User: The target is a PilZ domain-containing protein from Betaproteobacteria, possibly a single domain of it: MRERRRNHRFNLQGKVLLELGGQRFEFPAADISVSGVGVMLDVAVLGAKPSGAVGICTIESPDLACPVEAYVSVMRIRRVGHQHLVGLRFESISDEQLQVIQAYESLLRARSAKRAAGPVSST

The starting nanobody is: QVQLVESGGGLVQAGGSLRLSCAASGSSISLYAMGWYRQAPGKQRELVAAISRNGLTYYADSVKGRFTLSRDNAKNTVYLQMNSLKPEDTAVYYCNVFGSDEYWGQGTQVTVSS

Backbone model:
Amino acid sequence: MRERRRNHRFNLQGKVLLELGGQRFEFPAADISVSGVGVMLDVAVLGAKPSGAVGICTIESPDLACPVEAYVSVMRIRRVGHQHLVGLRFESISDEQLQVIQAYESLLRARSAKRAAGPVSST
Amino acid sequence: QVQLVESGGGLVQAGGSLRLSCAASGSSISLYAMGWYRQAPGKQRELVAAISRNGLTYYADSVKGRFTLSRDNAKNTVYLQMNSLKPEDTAVYYCNVFGSDEYWGQGTQVTVSS
Repeated sequence: MRERRRNHRFNLQGKVLLELGGQRFEFPAADISVSGVGVMLDVAVLGAKPSGAVGICTIESPDLACPVEAYVSVMRIRRVGHQHLVGLRFESISDEQLQVIQAYESLLRARSAKRAAGPVSST
Repeated sequence: QVQLVESGGGLVQAGGSLRLSCAASGSSISLYAMGWYRQAPGKQRELVAAISRNGLTYYADSVKGRFTLSRDNAKNTVYLQMNSLKPEDTAVYYCNVFGSDEYWGQGTQVTVSS
């Protein structure tokens, strides 16, 4: 029986440009996965109806091979100090852009596997 | 101000096809993501499909695989090809700049008979 309830998210440096409800926003990225991107923001900035609305975002990060464009919906909102961690679920993303995210995840998994095997020797 | 005129609606039997057009003037649609919306009697207007400036599309689950959205920036026009139409697709269809709450046109009526 599976007990997992959370998708793995990988830390991401960068920014998310969000168009939602006729407005444009720019937020720091927090994390990313093949299913979505997390951002830190003050939820009041999004207005009265963040849940269920579909927006479009562009994710720009030095950790990604190129910017990622996706349609998103606002999912989870959690208070973190004076801001909120907001999850943006991908509602539509091209295969090419999904592969950009998958490449980043594979790189990070490879780094984790090397650390789990332990450093053998350093120079 | 961009002005948008919807056309191409009509009466069609279930299983049939229609192609809607959204002709823009006053501004170039190349500057915008564009969306198609529909409103059936007694329901709220809902997003049906959207296309970004770069051609990325979104479709509501109820229309995936049946509707195809395209844009022709040279003609300043957006098209919605609707195939395999169902009675549930009956509505007034509107186009707009994606995410806009303003500047709705009169729309175009689509009626699908069983």

Where do they meet?

Reply: Mainly on the target's strands, around V54, I56, E69, Y71, E91 and S92, with E19, R24 and the loop residue G22 also involved. The nanobody uses CDR2, CDR3 and framework L47, numbered sequentially along its chain. All structures and binding effects here are computed, not measured, and may be mistaken.

User: With that nanobody as the reference, what does R53V/F98M do?

Reply: This variant is expected to be a much weaker binder. In CDR2, valine cannot make R53's salt bridge to target E19. In CDR3, flexible methionine replaces a ring lying against target V54, G55, I56 and Y71. No reliable pose emerges, and either substitution could be responsible.

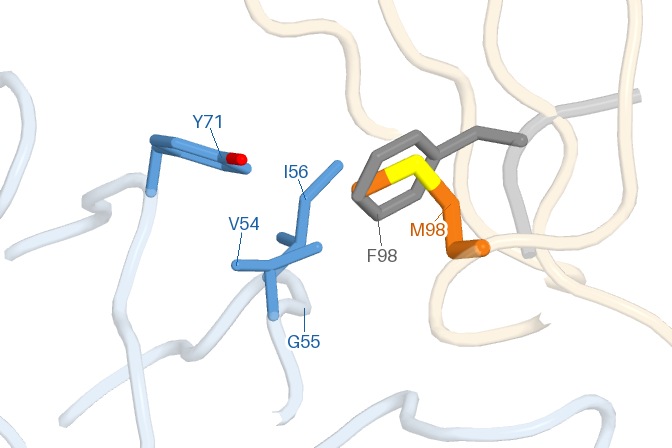
F98M with the old side chain in gray, the new one in orange, and target V54, G55, I56 and Y71 in blue. Throughout, dashed lines are the polar contacts of just the one model drawn; only those that persist from model to model count as bonds in the text.

User: What about T57P in CDR2?

Reply: Predicted binding is about the same, so the reference stays. Proline keeps the backbone hydrogen bond to target S92, suggesting that threonine's side chain matters little, although binder Y58 loses touch with target E91.

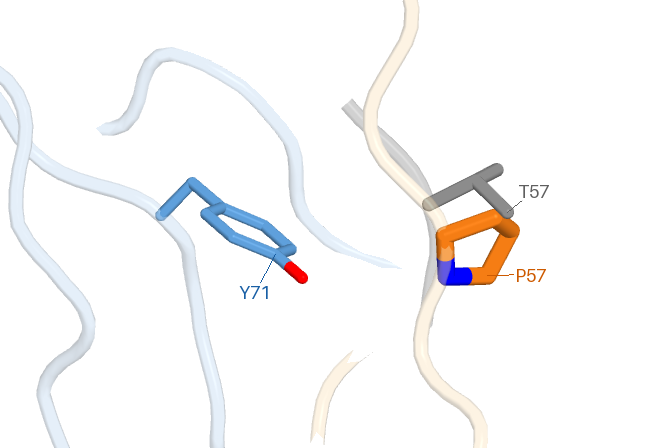
T57P beside target Y71.

User: And L56F, next door?

Reply: A much weaker binder is expected. The leucine nestles among target E69, A70, Y71, I93 and S94, its backbone hydrogen-bonded to Y71. Phenylalanine gives no dependable pose, perhaps because its ring is too bulky there.

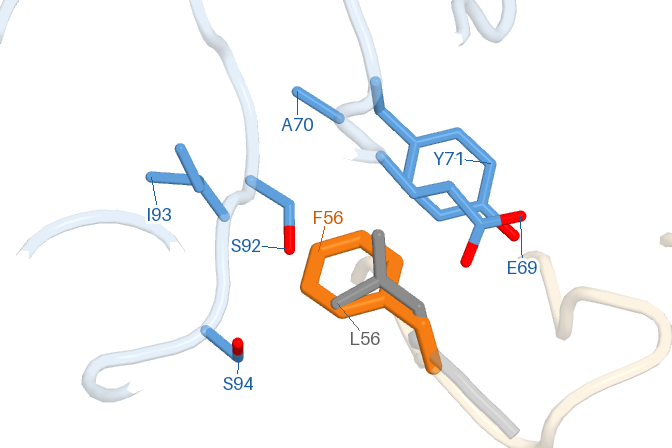
L56F laid onto the reference pose, with target E69, A70, Y71 and S92 to S94.

User: How does Y58M/G99Y fare?

Reply: It is expected to bind far more weakly. It removes the CDR2 ring resting on target Y71, E91 and S92, and adds bulk where CDR3's backbone hydrogen-bonds to target G22. Either might explain why its placement becomes uncertain.

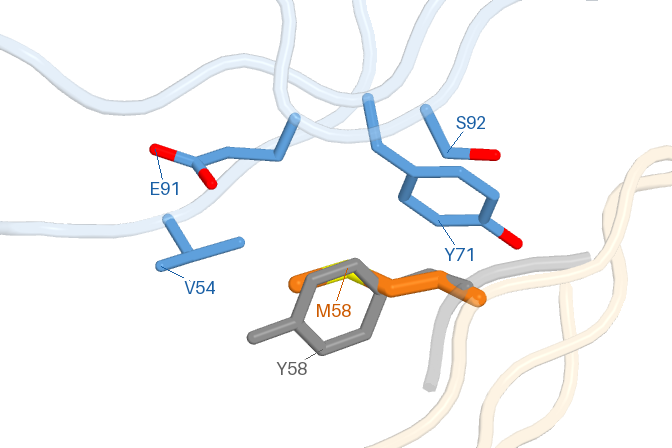
Y58M with target V54, Y71, E91 and S92.

User: What happens with F98H alone?

Reply: That is expected to be a weaker binder. Histidine is smaller and more polar, and may suit the largely nonpolar patch at target V54, G55, I56 and Y71 less well. Without a trustworthy pose, its own contacts are unknown.

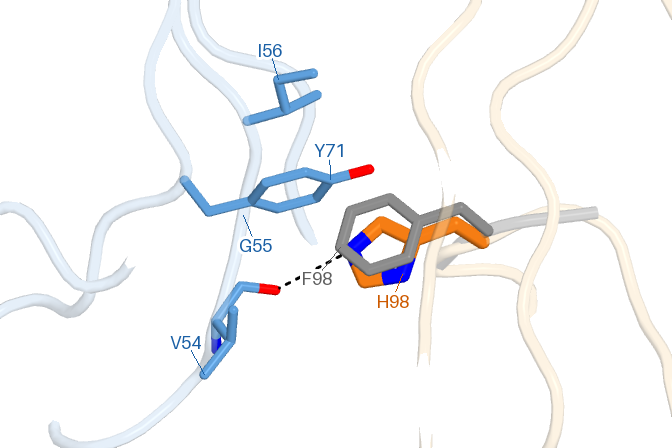
F98H with target V54, G55, I56 and Y71.

User: And R53Q/Y58T?

Reply: Expected binding is much weaker, with no settled pose. Glutamine lacks the charge to pair with target E19, and threonine is too short to cover Y71, E91 and S92 as tyrosine does. Their separate costs are unknown.

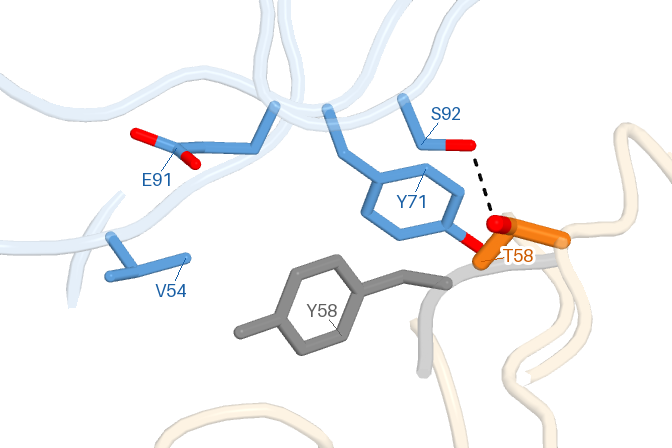
Y58T with target V54, Y71, E91 and S92.

User: What does I51V/F98E do?

Reply: It is expected to be a stronger binder and becomes the reference. Binder I51 only grazes target Y71, whereas V51 makes a backbone hydrogen bond to it, as L56 loses its own. E98 leaves the old ring's patch except for target I56 and lies against E19, while binder G99's backbone bond switches from target G22 to E19. Two neighboring glutamates should repel, so the contacts explain the gain poorly, and neither substitution can take the credit.

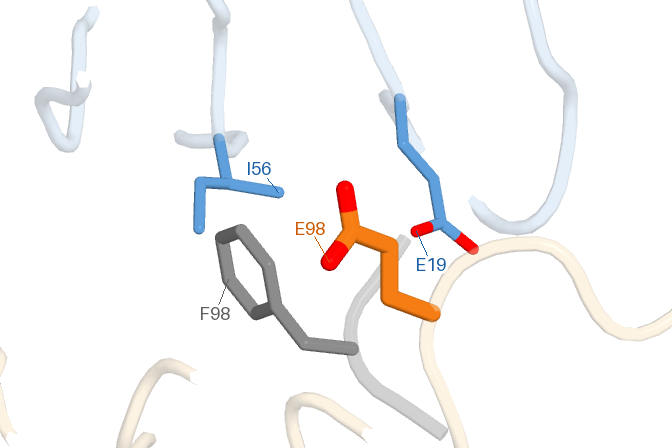
F98E with target E19 and I56, the old binder laid onto the new pose.

User: From there, what about V51G/Y58G?

Reply: This should be a much weaker binder, and no clear pose is found. The ring covering target V54, Y71 and E91 is gone, and the glycines may loosen the CDR2 backbone that bonds to Y71.

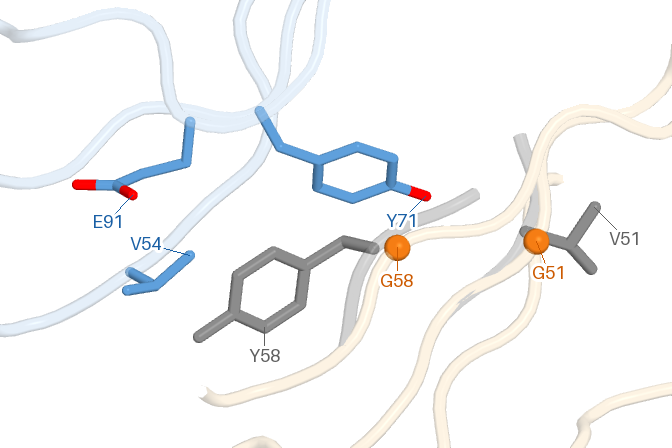
V51G/Y58G laid onto the reference pose, with target V54, Y71 and E91.

User: And S52N/G99N?

Reply: The prediction is far weaker binding. Binder S52 hydrogen-bonds to target E69 and, through its backbone, Y71; G99's backbone bonds to E19. Asparagine might crowd either spot, though the variant's placement is too uncertain to tell.

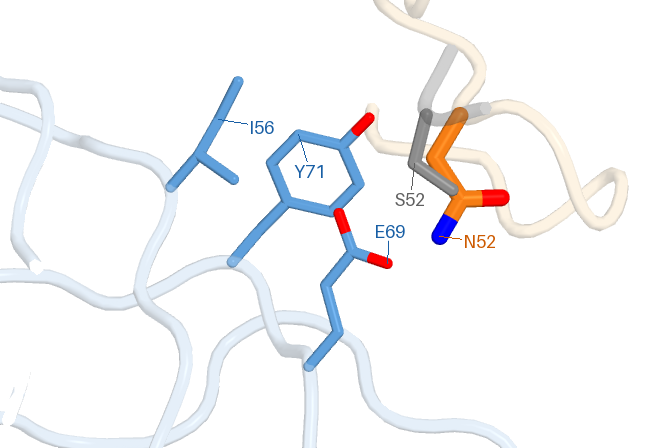
S52N with target I56, E69 and Y71.

User: How about S52L/L56I?

Reply: It is expected to be a much weaker binder, lacking a credible pose. Leucine has no hydroxyl to offer target E69, and isoleucine branches closer to the backbone, which may spoil the fit against target A70, Y71, S92 and I93.

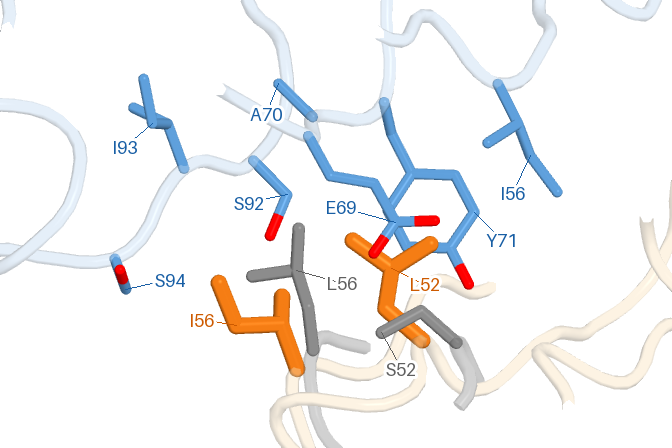
S52L/L56I with target I56, E69 to Y71 and S92 to S94.

User: What does A50V/T57L give?

Reply: A much weaker binder is expected, and its position is unresolved. Both CDR2 side chains grow, one against target Y71 and the other where the backbone bonds to S92. Crowding is plausible, but neither change is isolated.

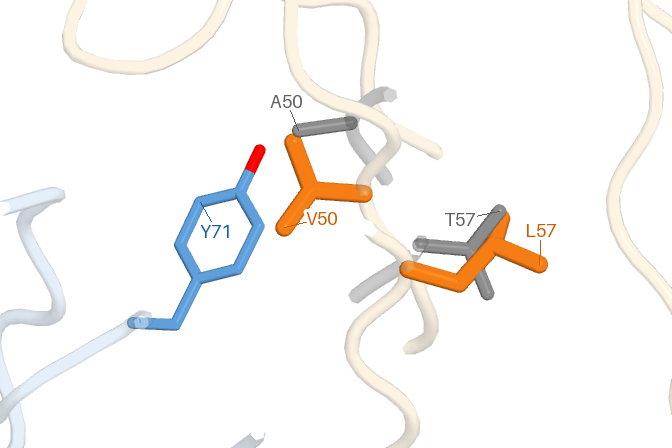
A50V/T57L beside target Y71.

User: And E98L?

Reply: This variant is expected to be a stronger binder, and takes over as the reference. Leucine removes the like charge near target E19, rests against G55, I56 and Y71, and forms a backbone hydrogen bond with G21. The pose shifts and CDR1 joins in: the backbones of binder L31 and A33 bond to target R24 and E19, and Y32 meets G22. Those gains apparently outweigh binder S52's lost bond to target E69 and L56's lost contacts with A70 and S92.

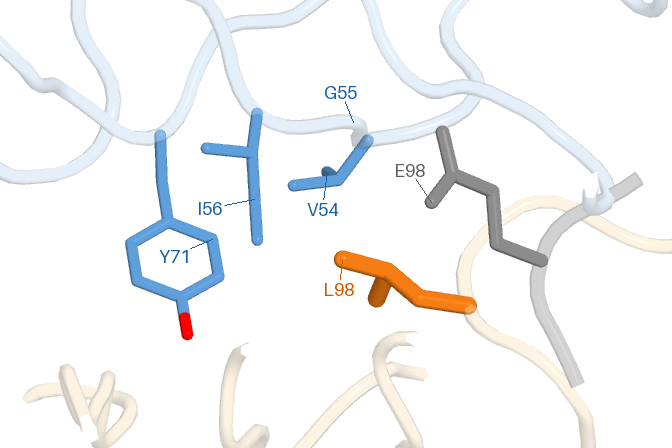
E98L with target V54, G55, I56 and Y71, the old binder laid onto the new pose.

User: What about Y58I/G99S?

Reply: Predicted binding falls sharply, and no firm pose remains. Binder G99 now only brushes the target, though its flexibility may matter. Isoleucine probably cannot replace tyrosine's broad contact with target Y71, E91 and S92.

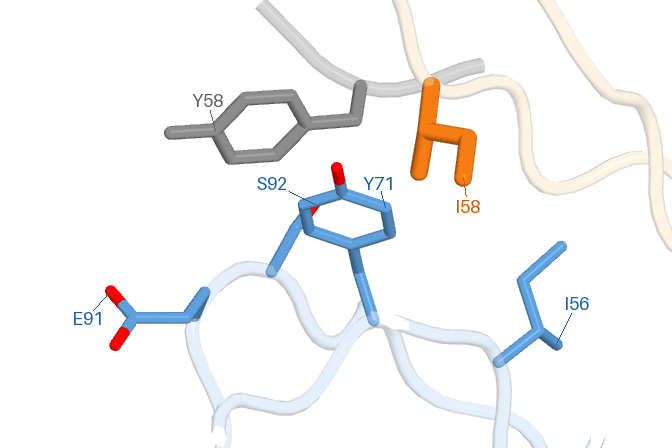
Y58I with target I56, Y71, E91 and S92.

User: And L31N/A33P in CDR1?

Reply: That is expected to be a much weaker binder. The backbone hydrogen bonds to target R24 and E19 both disappear: N31 hardly reaches R24, and P33 leans on target I56 instead. Proline's missing backbone NH may contribute, but the substitutions cannot be separated.

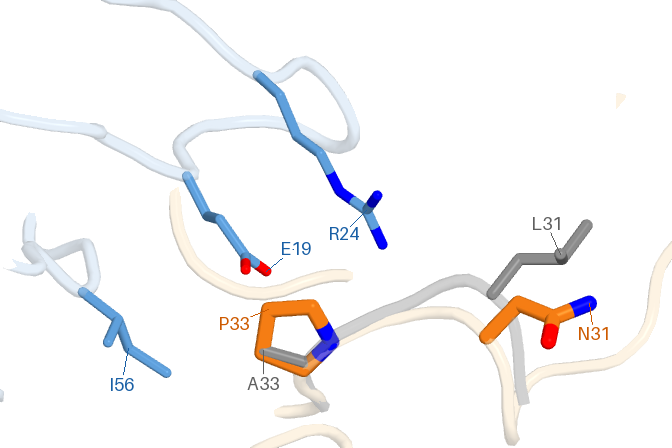
L31N/A33P with target E19, R24 and I56.

User: How does A50P/E102K do?

Reply: A stronger binder is expected, making this the reference. P50 sits against target Y71 as alanine does, position 102 in CDR3 has no lasting target contact either way, and binder L56 loses contact with target E69. These contacts do not explain the gain; backbone stiffening or altered charge might.

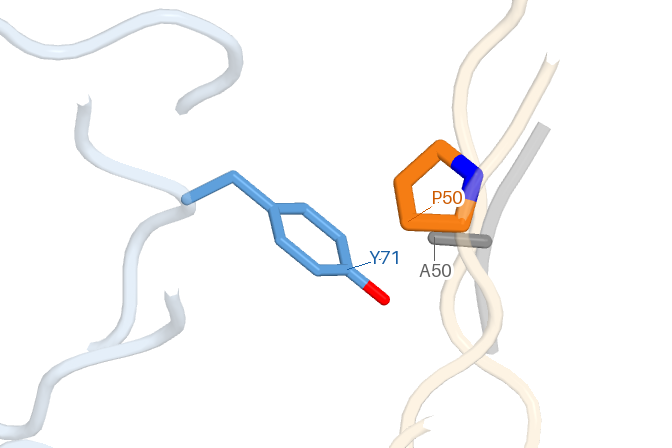
A50P beside target Y71.

User: And V97I/L98F in CDR3?

Reply: It is expected to be a far weaker binder. Position 97 loses its contact with target G21. F98 covers target V54, G55, I56 and Y71 but lacks leucine's backbone bond to G21. Binder L47 also leaves target V54, while L56 regains E69. The larger pair may push CDR3 off the target's loop.

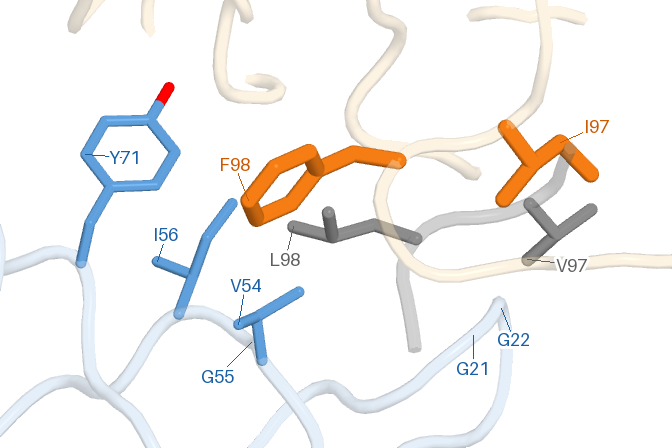
V97I/L98F with target G21, G22, V54, G55, I56 and Y71.

User: Which design is best overall?

Reply: The one carrying A50P/I51V/F98L/E102K, which has a confidently modelled interface and is expected to be a much stronger binder than the start: QVQLVESGGGLVQAGGSLRLSCAASGSSISLYAMGWYRQAPGKQRELVAPVSRNGLTYYADSVKGRFTLSRDNAKNTVYLQMNSLKPEDTAVYYCNVLGSDKYWGQGTQVTVSS

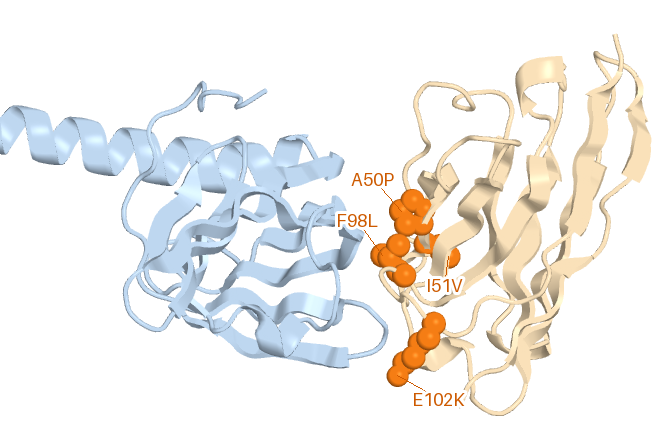
The final complex, target in pale blue and binder in pale orange, with side chains that differ from the start as orange spheres.

User: So what does this target want from a binder?

Reply: The predictions favor a close fit around target Y71, with proline at binder position 50, a small serine at 52, leucine at 56 and tyrosine at 58, which also reaches target E91 and S92. They favor leucine at 98 for the V54, G55 and Y71 patch, supported by binder L47, and keeping R53's positive charge for target E19. Backbone hydrogen bonds matter too, from CDR2 to target Y71, CDR3 to G21, and CDR1 to E19 and R24. Position 57 accepts proline, at least in the starting design.

The predictions disfavor phenylalanine at 56 and histidine at 98, and prefer leucine to glutamate there. Replacing S52, R53, Y58 or G99, altering CDR1's L31 and A33, or enlarging 97 and 98 also looks risky, though that evidence comes only from paired substitutions.